# Substitutions in an antibody Fv directed at a winged helix-turn-helix regulator

## The starting design

The starting design was an antibody Fv modelled against a winged helix-turn-helix transcriptional regulator from Halobacteria, with each chain numbered sequentially as shown.

Target sequence: MNDGPEVAALAAVLEDDCARTILVATREDALSVSELADACGVSEPTVYRRLETLRERDLIEERTRFDADGHHHGVFTASVERVAFRIAADGVDVEIARRSSMADRFTDIVEGL

Starting Fv: VH: EVQLLESGGDLIQPGGSLRLSCAASGVTISTYDYSWVRQAPGKGLEWVSIIYTEGQTFYADSVKGRFTISRDNSKNTLYLQMHSLRAEDTAVYYCARLKILYIMDVWGKGTTVTVSS VL: DIVMTQSPSFLSASVGDRVTITCRASQGVDMYLAWYQQKPGKAPKLLIQAASVLASGVPSRFSGSGSGTEFTLTISSLQPEDFATYYCQQSGKLPWTFGQGTKVEIK

This is the structural model for those sequences.
Amino acid sequence: MNDGPEVAALAAVLEDDCARTILVATREDALSVSELADACGVSEPTVYRRLETLRERDLIEERTRFDADGHHHGVFTASVERVAFRIAADGVDVEIARRSSMADRFTDIVEGL
Amino acid sequence: EVQLLESGGDLIQPGGSLRLSCAASGVTISTYDYSWVRQAPGKGLEWVSIIYTEGQTFYADSVKGRFTISRDNSKNTLYLQMHSLRAEDTAVYYCARLKILYIMDVWGKGTTVTVSS
Amino acid sequence: DIVMTQSPSFLSASVGDRVTITCRASQGVDMYLAWYQQKPGKAPKLLIQAASVLASGVPSRFSGSGSGTEFTLTISSLQPEDFATYYCQQSGKLPWTFGQGTKVEIK
């Protein structure tokens, strides 16, 4: 295995403070763009750009939430549990362990009672 | 590169049925939300239907009960099954991939449906 | 349904002009707003996403602003390839709705 562009691109994503804050904040909670902007201390367009990067690498998922007025808006949850970089004789590779979906996690909570 | 290619548009009589296909390449269709959007000749864009990654579907009121959006993950293809077609369904039909905030970032070239006696 | 109203519906302009198109939503849509460009016989092309974020590959002369109910698309210096029809679209509430379009033609 070698250090291809994928390893460098993923490392660059995780180097970003806002991207990491998004992943941590959405580990157990489904949060909107505005809530994530507050958590990251940045503008909503900045959060949008980070969410797009995370989505392209399948590290986050979007779900629709209804508000009291029937408006639909996106909320986000981390779909990644672990990113592991391995140093091997012929380069570095990366392994991504993904979390179950929000529906699956909800089902697990109910069954665990 | 993500590409979408619609097919199945035809000339059909009112009351007829037609199935549109949208073949995806460069993406696994099950990982994103998808939509059908149509445009009547000389008119603006009209959203028709959405299918979410979990399989939930929604429809514009004008097509509800007559159209069904679906996908076949093994063929990497989105479908729009149309029944009880009316003249006002005449349009170019586009499929589109939805990115976050339900924004349509990739569109197909369109397929033309003409409903005429 | 959220009605999206574009202004103007038709615009005549010269190359080099600054062009501003407005889009008003009948209800708030937060940042769930996109702008598309469509040329005759072609599919729409995404220009602006999330009200103000330039889509990949779109020239920087395009910009979007606004939130809630009032949005603008600005072309800072109109180029020959920018003569097209422009649509805003909200994705804050189903059904998703488009503005009626703004046709930008050469003066």
């Amino acid at each position: 295995m070698n250090d291809g562009p994928e390893v460098a691109a993923l490392a660059a994503v995780l180097e970003d403070d806002c991207a990491r804050t998004i992943l941590v904040a959405t580990r157990e909670d489904a949060l909107s763009v505005s809530e994530l902007a507050d958590a990251c201390g940045v503008s909503e367009p900045t959060v949008y750009r980070r969410l797009e990067t995370l989505r392209e690498r399948d590290l986050i998922e979007e779900r629709t939430r209804f508000d009291a007025d029937g408006h639909h808006h996106g909320v986000f949850t981390a779909s990644v549990e672990r990113v592991a970089f391995r140093i091997a004789a012929d380069g570095v590779d990366v392994e991504i362990a993904r979390r179950s979906s929000m529906a699956d996690r909800f089902t697990d909570i109910v069954e665990g009672l | 590169e993500v590409q979408l290619l619609e097919s199945g548009g035809d000339l059909i009589q009112p009351g007829g049925s037609l199935r549109l296909s949208c073949a995806a390449s460069g993406v696994t269709i099950s990982t994103y939300d998808y939509s059908w959007v149509r445009q009547a000749p000389g008119k603006g864009l009209e959203w028709v239907s959405i299918i979410y990654t979990e399989g939930q579907t929604f429809y514009a009121d004008s097509v509800k009960g007559r159209f069904t959006i679906s996908r076949d993950n093994s063929k990497n293809t989105l479908y729009l099954q149309m029944h009880s077609l009316r003249a006002e369904d005449t349009a170019v039909y586009y499929c589109a991939r939805l990115k976050i905030l339900y924004i349509m970032d990739v569109w197909g070239k369109g397929t033309t449906v003409t409903v005429s006696s | 349904d959220i009605v999206m109203t574009q202004s103007p519906s038709f615009l005549s302009a010269s190359v080099g002009d600054r062009v501003t198109i407005t889009c008003r939503a009948s209800q708030g849509v937060d940042m769930y707003l996109a702008w598309y460009q469509q040329k005759p016989g072609k599919a729409p092309k995404l220009l602006i996403q999330a009200a103000s974020v330039l889509a990949s590959g779109v020239p920087s002369r395009f910009s979007g602003s606004g939130s809630g109910t009032e949005f603008t698309l600005t072309i800072s210096s109109l180029q020959p390839e920018d003569f097209a029809t422009y649509y805003c679209q909200q994705s804050g509430k189903l059904p998703w709705t488009f503005g009626q379009g703004t046709k930008v033609e050469i003066k």

The Fv spanned a helical surface and the adjoining strands. In CDR-H3, heavy-chain I100 packed among target Y48, L51, E52, R55, E62 and F76, while L101 and Y102 reached target E62. CDR-H1 met target R55, and heavy-chain E54 formed a salt bridge with target R63. The light chain covered target E44 to R49 and G70 to G74.

All structures and binding effects were computed, not measured. Each mutant was compared with the parent sequence, meaning the best design up to that point.

## Heavy-chain Y102→F

For Y102→F, predicted affinity stayed level with the parent sequence. Removing this CDR-H3 hydroxyl eliminated a hydrogen bond to target T64, but the ring still packed on target T64 and H73. The bond therefore appeared dispensable, and tyrosine was kept.

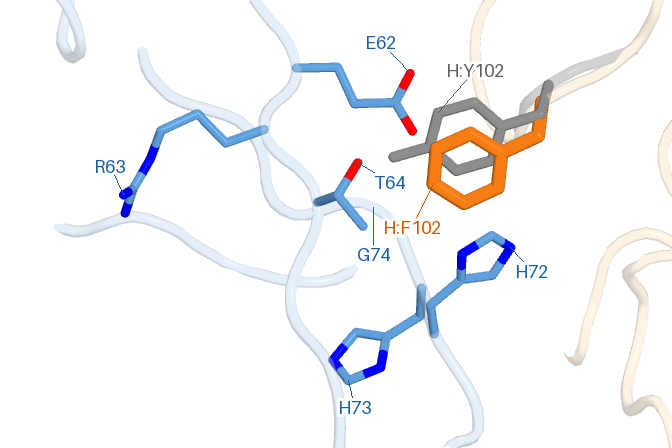
Heavy-chain Y102→F near target E62, T64, H73 and G74, with the old side chain gray, the new one orange and target residues blue. Here and below, any dashes link polar atoms that lie close in one sampled model; the text counts only contacts that most of the models share.

## Heavy-chain T31→S, D33→S and L101→P

With these substitutions, the target was predicted to be held far more weakly, and no reliable pose emerged. In the parent, heavy-chain T31 and L101 had hydrogen-bonded through their backbones to target R55 and E62, respectively. Proline lacks an amide hydrogen and restricts loop shape, making it a plausible but unisolated cause.

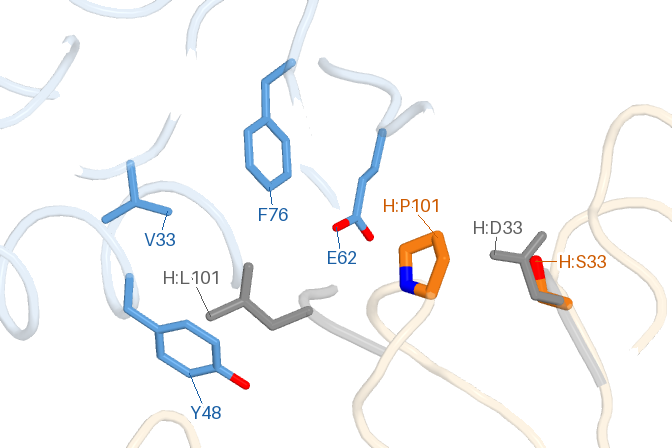
Heavy-chain L101→P and D33→S laid onto the parent's pose, with target V33, Y48, E62 and F76.

## Heavy-chain Y52→D and I100→V, light-chain A50→E and S91→Y

This mutant was predicted to bind much worse and could not be placed with confidence. It shortened the central heavy-chain I100 and put a charge at light-chain position 50, where alanine had packed on target Y48. The other two residues had only grazed the target. Individual effects could not be separated.

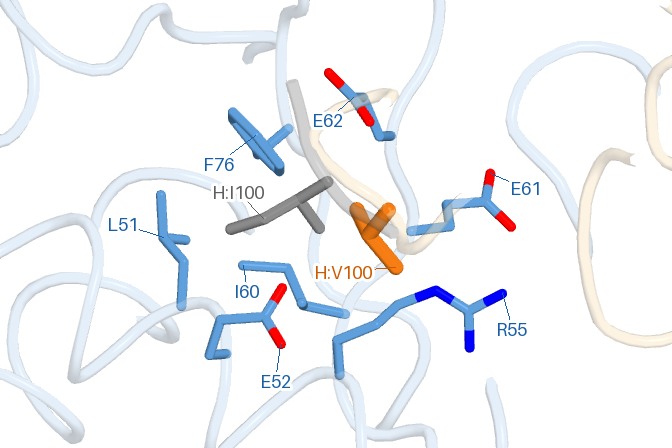
Heavy-chain I100→V laid onto the parent's pose, among target L51, E52, R55, E62 and F76.

## Heavy-chain E54→R, Y102→Q and I103→V, light-chain S91→W

Here the prediction was a large drop in binding, with no dependable pose. Heavy-chain E54→R reversed a charge that had paired with target R63, Y102→Q removed a ring from the strands, and I103→V trimmed a neighbor of target Y48. Light-chain S91→W added bulk near target H72. Any could have contributed.

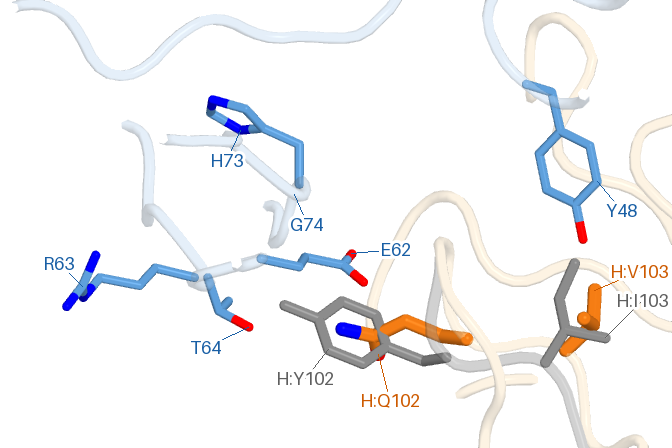
Heavy-chain Y102→Q and I103→V with target Y48, E62, T64 and H73.

## Light-chain Y32→R

For Y32→R, predicted affinity fell. The CDR-L1 tyrosine had packed on target H73 and hydrogen-bonded to the G74 backbone, whereas arginine only brushed both. A flexible, charged side chain apparently suited this spot less well than the ring.

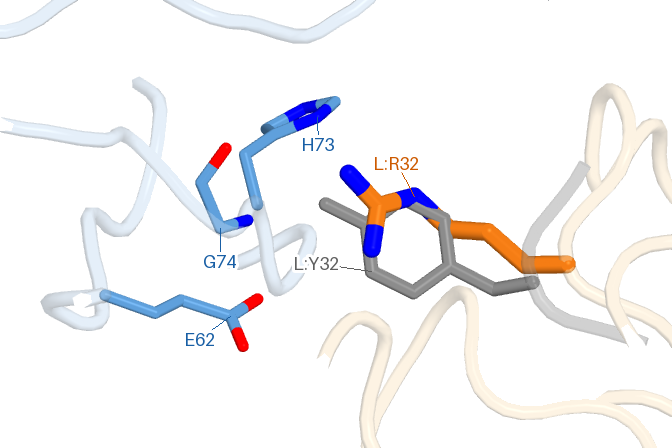
Light-chain Y32→R beside target E62, H73 and G74.

## Heavy-chain E54→Q

With E54→Q, the target was predicted to be held more tightly. The CDR-H2 salt bridge to target R63 gave way to a hydrogen bond with the target T64 backbone and packing on T64 and F66. A neutral amide, which can donate hydrogen bonds, probably suited the strand better than a carboxylate. Heavy-chain F58 also reached target H72, although light-chain Y32 lost its contacts. This mutant became the parent sequence.

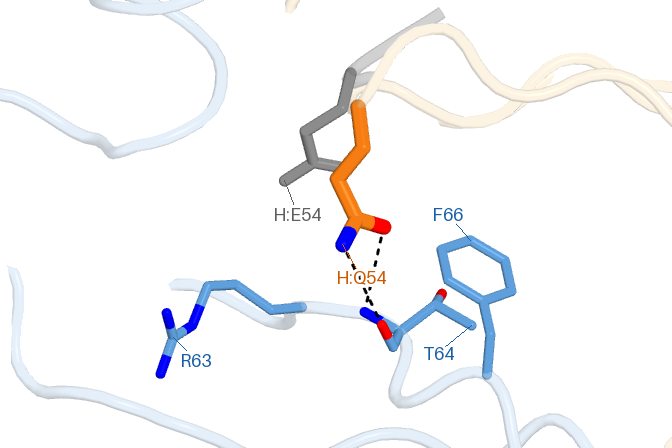
Heavy-chain E54→Q with target R63, T64 and F66, the old binder laid onto the new pose.

## Heavy-chain Y52→S, Q56→N and L101→F

This mutant was predicted to bind worse. Heavy-chain F101 extended its packing to target V33 and F76, but the pose shifted, and CDR-H2 left target T64 and F66 for D104 and F106. Losing the heavy-chain Y52 ring, which had packed on T64 and F66 and hydrogen-bonded to target H72, may have loosened the loop.

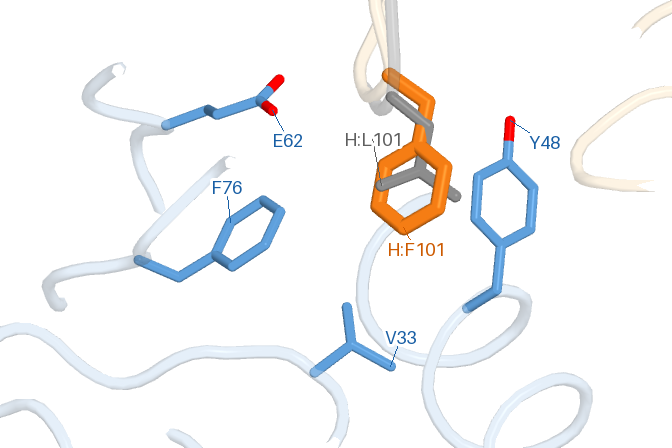
Heavy-chain L101→F among target V33, Y48, E62 and F76.

## Heavy-chain L101→H

The prediction for L101→H was essentially unchanged binding. Histidine preserved packing on target Y48 and added V33, while heavy-chain I100 traded packing on target E62 for a backbone hydrogen bond to Y48. A compact ring seemed tolerable, but leucine was retained.

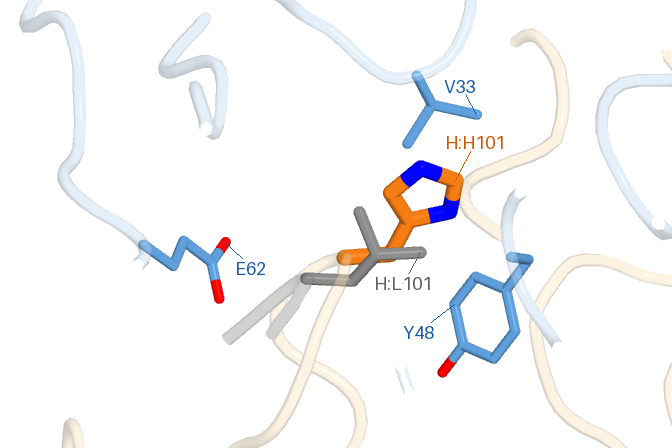
Heavy-chain L101→H near target V33, Y48 and E62.

## Heavy-chain Y32→F and T53→V, light-chain S52→R

For this mutant, predicted affinity declined. Heavy-chain F32 still packed on target R55, heavy-chain V53 made no lasting contact, and light-chain R52 remained marginal to target P45. These local contacts did not explain the result, although heavy-chain Q54 lost its hold on target T64 and F66.

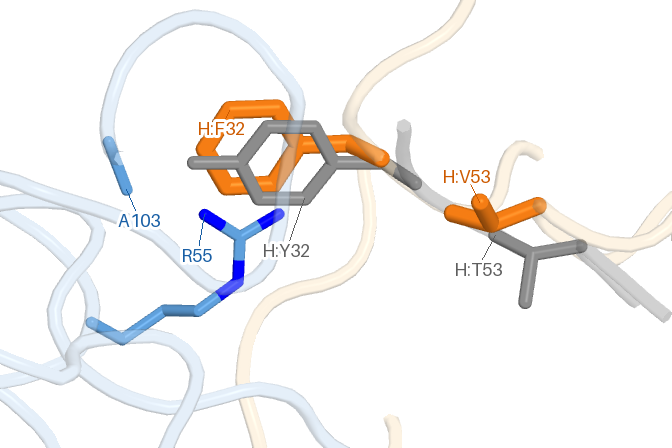
Heavy-chain Y32→F and T53→V with target R55 and A103.

## Heavy-chain T31→S, Q54→E, Q56→E and L101→P

With these substitutions, the modelled hold on the target weakened sharply, leaving no trustworthy pose. Two CDR-H2 glutamines that had packed on target F66 became acidic, one reversing the earlier gain. Heavy-chain T31→S and L101→P had also appeared together in a previous steep loss, but neither was isolated.

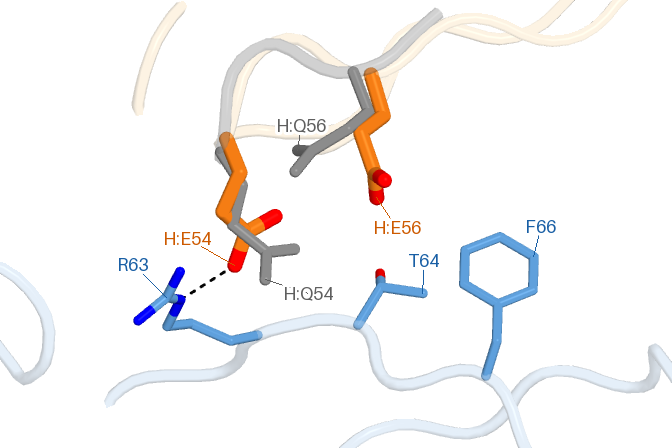
Heavy-chain Q54→E and Q56→E near target R63, T64 and F66.

## Heavy-chain Y52→A and Y102→G, light-chain G92→T

This mutant was predicted to bind about equally well and was not adopted. Removing both tyrosines stripped much of the contact with the strands, and heavy-chain Q54 disengaged. In a shifted pose, however, light-chain T92 paired its backbone with that of target H72, heavy-chain D33 hydrogen-bonded to target T64, and heavy-chain L101 reached target V33 and F76. These gains may have compensated.

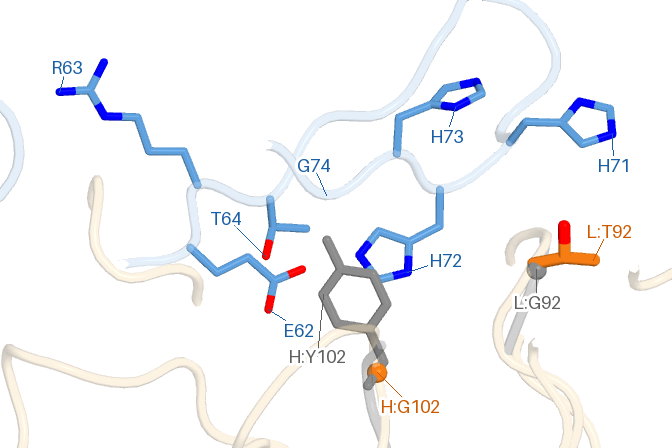
Heavy-chain Y102→G and light-chain G92→T with target T64, H71, H72, H73 and G74.

## Heavy-chain Y32→Q and I100→W, light-chain V53→F

Here predicted binding was down. Heavy-chain Q32 lost the packing on target R55, and the neighboring T31 lost its hydrogen bond. Heavy-chain W100 reached target I60 but left Y48, suggesting that the large indole sat differently in the pocket. Light-chain F53 kept valine's partners. No single cause was established.

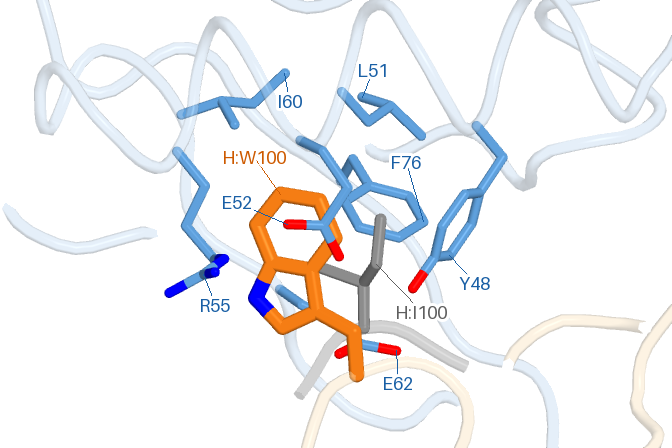
Heavy-chain I100→W among target Y48, L51, R55, I60 and F76.

## Heavy-chain Q54→M, F58→L and L101→Y

For this mutant, predicted affinity fell steeply. Heavy-chain Y101 packed on target V33 and Y48, but M54 and L58 made no stable contact, and heavy-chain Y52 and Q56 also left target F66. The withdrawal of CDR-H2 offered a likely explanation, though a cost from the tyrosine could not be excluded.

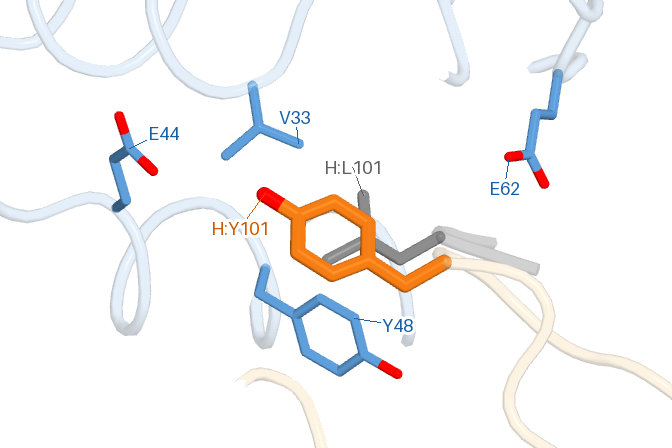
Heavy-chain L101→Y near target V33, E44, Y48 and E62.

## Heavy-chain Y34→M, F58→Y and L98→G, light-chain W96→L

With these substitutions, the target was predicted to be gripped more firmly. Heavy-chain Y58 stayed on target F66, heavy-chain M34 and G98 made no steady contact, and light-chain L96 only skimmed target H72. Elsewhere, heavy-chain L101 gained target V33 and F76, and heavy-chain I100 gained a backbone hydrogen bond to target Y48. Smaller supporting residues may have let CDR-H3 settle better. All four were carried into the new parent sequence.

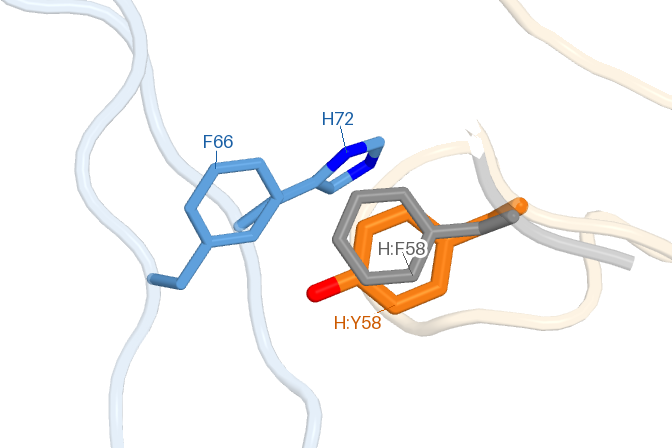
Heavy-chain F58→Y beside target F66 and H72.

## Heavy-chain Q56→R

The Q56→R mutant was predicted to bind about as well as the parent sequence, which was retained. Arginine packed on target F66 as glutamine had, and its charge found no partner.

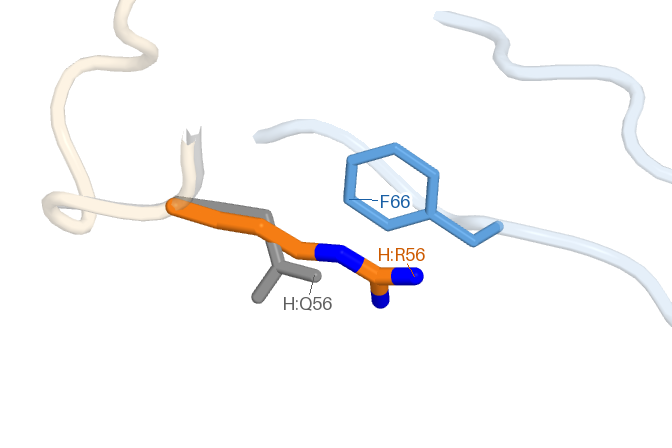
Heavy-chain Q56→R against target F66.

## Heavy-chain L101→V

The prediction for L101→V was a large loss of binding. Valine kept the contact with target Y48 and the backbone hydrogen bond to E62 but no longer reached target V33 or F76. Both flanking CDR-H3 residues also lost contacts. The shorter, β-branched side chain probably underfilled this hydrophobic patch.

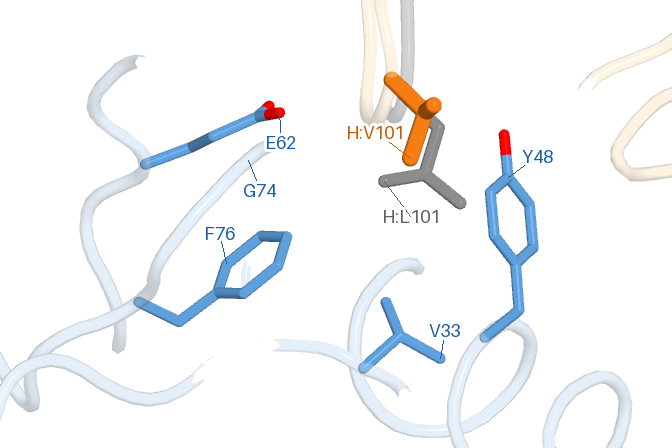
Heavy-chain L101→V with target V33, Y48, E62 and F76.

## Heavy-chain I100→V

For I100→V alone, predicted affinity held level, and isoleucine was kept. Valine preserved the backbone hydrogen bond to target Y48 and the packing on Y48, L51, E52, R55 and F76. In this background, the extra carbon of isoleucine appeared unnecessary.

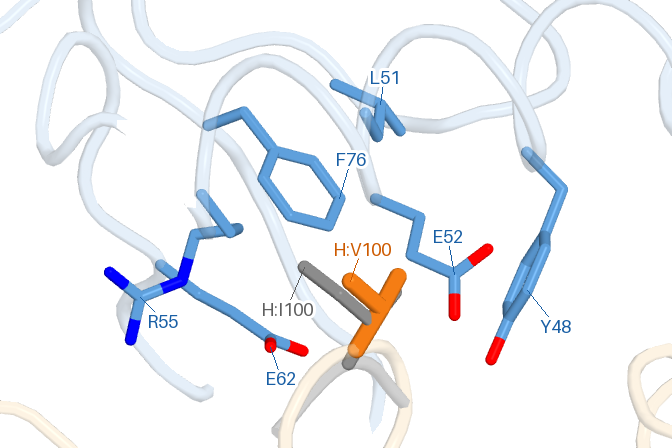
Heavy-chain I100→V among target Y48, L51, E52, R55 and F76.

## Heavy-chain Q56→R and K99→S, light-chain L33→F

With these substitutions, a tighter hold on the target was predicted, and all three were adopted. Heavy-chain S99 gave up lysine's salt bridge to target E56 and its packing on R55, while light-chain F33 made no regular contact. Heavy-chain I103 returned to target Y48, and light-chain Y32 hydrogen-bonded to the target G74 backbone. Because Q56→R alone had been neutral, the gain probably involved the other two. Removing a positive charge beside target R55 or repositioning CDR-L1 could each have helped.

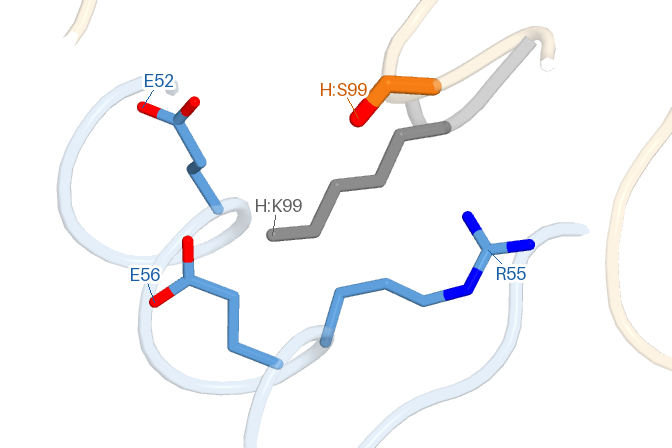
Heavy-chain K99→S near target E52, R55 and E56.

## The final design

This last mutant was the best overall, with a confidently modelled interface and predicted binding far better than at the start. It carried heavy-chain Y34→M, E54→Q, Q56→R, F58→Y, L98→G and K99→S, plus light-chain L33→F and W96→L.

Final Fv: VH: EVQLLESGGDLIQPGGSLRLSCAASGVTISTYDMSWVRQAPGKGLEWVSIIYTQGRTYYADSVKGRFTISRDNSKNTLYLQMHSLRAEDTAVYYCARGSILYIMDVWGKGTTVTVSS VL: DIVMTQSPSFLSASVGDRVTITCRASQGVDMYFAWYQQKPGKAPKLLIQAASVLASGVPSRFSGSGSGTEFTLTISSLQPEDFATYYCQQSGKLPLTFGQGTKVEIK

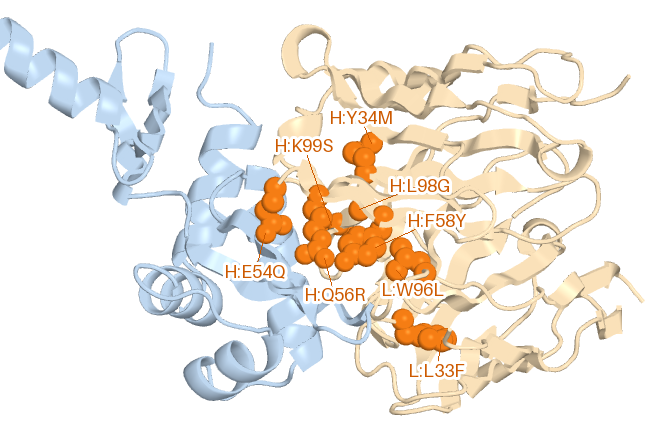
The final complex, with the target pale blue, the binder pale orange and side chains that differ from the start shown as orange spheres.

## What the target wants from a binder

The predictions favored a hydrophobic CDR-H3 tip. Heavy-chain position 100 suited isoleucine or valine against target Y48, L51, R55 and F76. Heavy-chain position 101 suited leucine, long enough to reach target V33 and F76, and histidine was tolerated in an earlier parent. Heavy-chain Y102 lay along the strands, although its hydroxyl was dispensable and its ring could be lost in a rearranged pose.

Around target T64 and F66, the predictions favored neutral glutamine at heavy-chain position 54, while the best design kept aromatic rings at 52 and 58 and position 56 accepted glutamine or arginine. The light chain contributed small or aliphatic residues around target P45 and Y48, Y32 at target G74, and CDR-L3 backbone hydrogen bonds to target G70 and H72. Salt bridges appeared expendable, since two improving steps each removed one.

The clearest choices to avoid were valine at heavy-chain 101, glutamate at heavy-chain 54 and arginine at light-chain 32. Proline at heavy-chain 101 and tryptophan at heavy-chain 100 were also suspect, but were tested only in combination.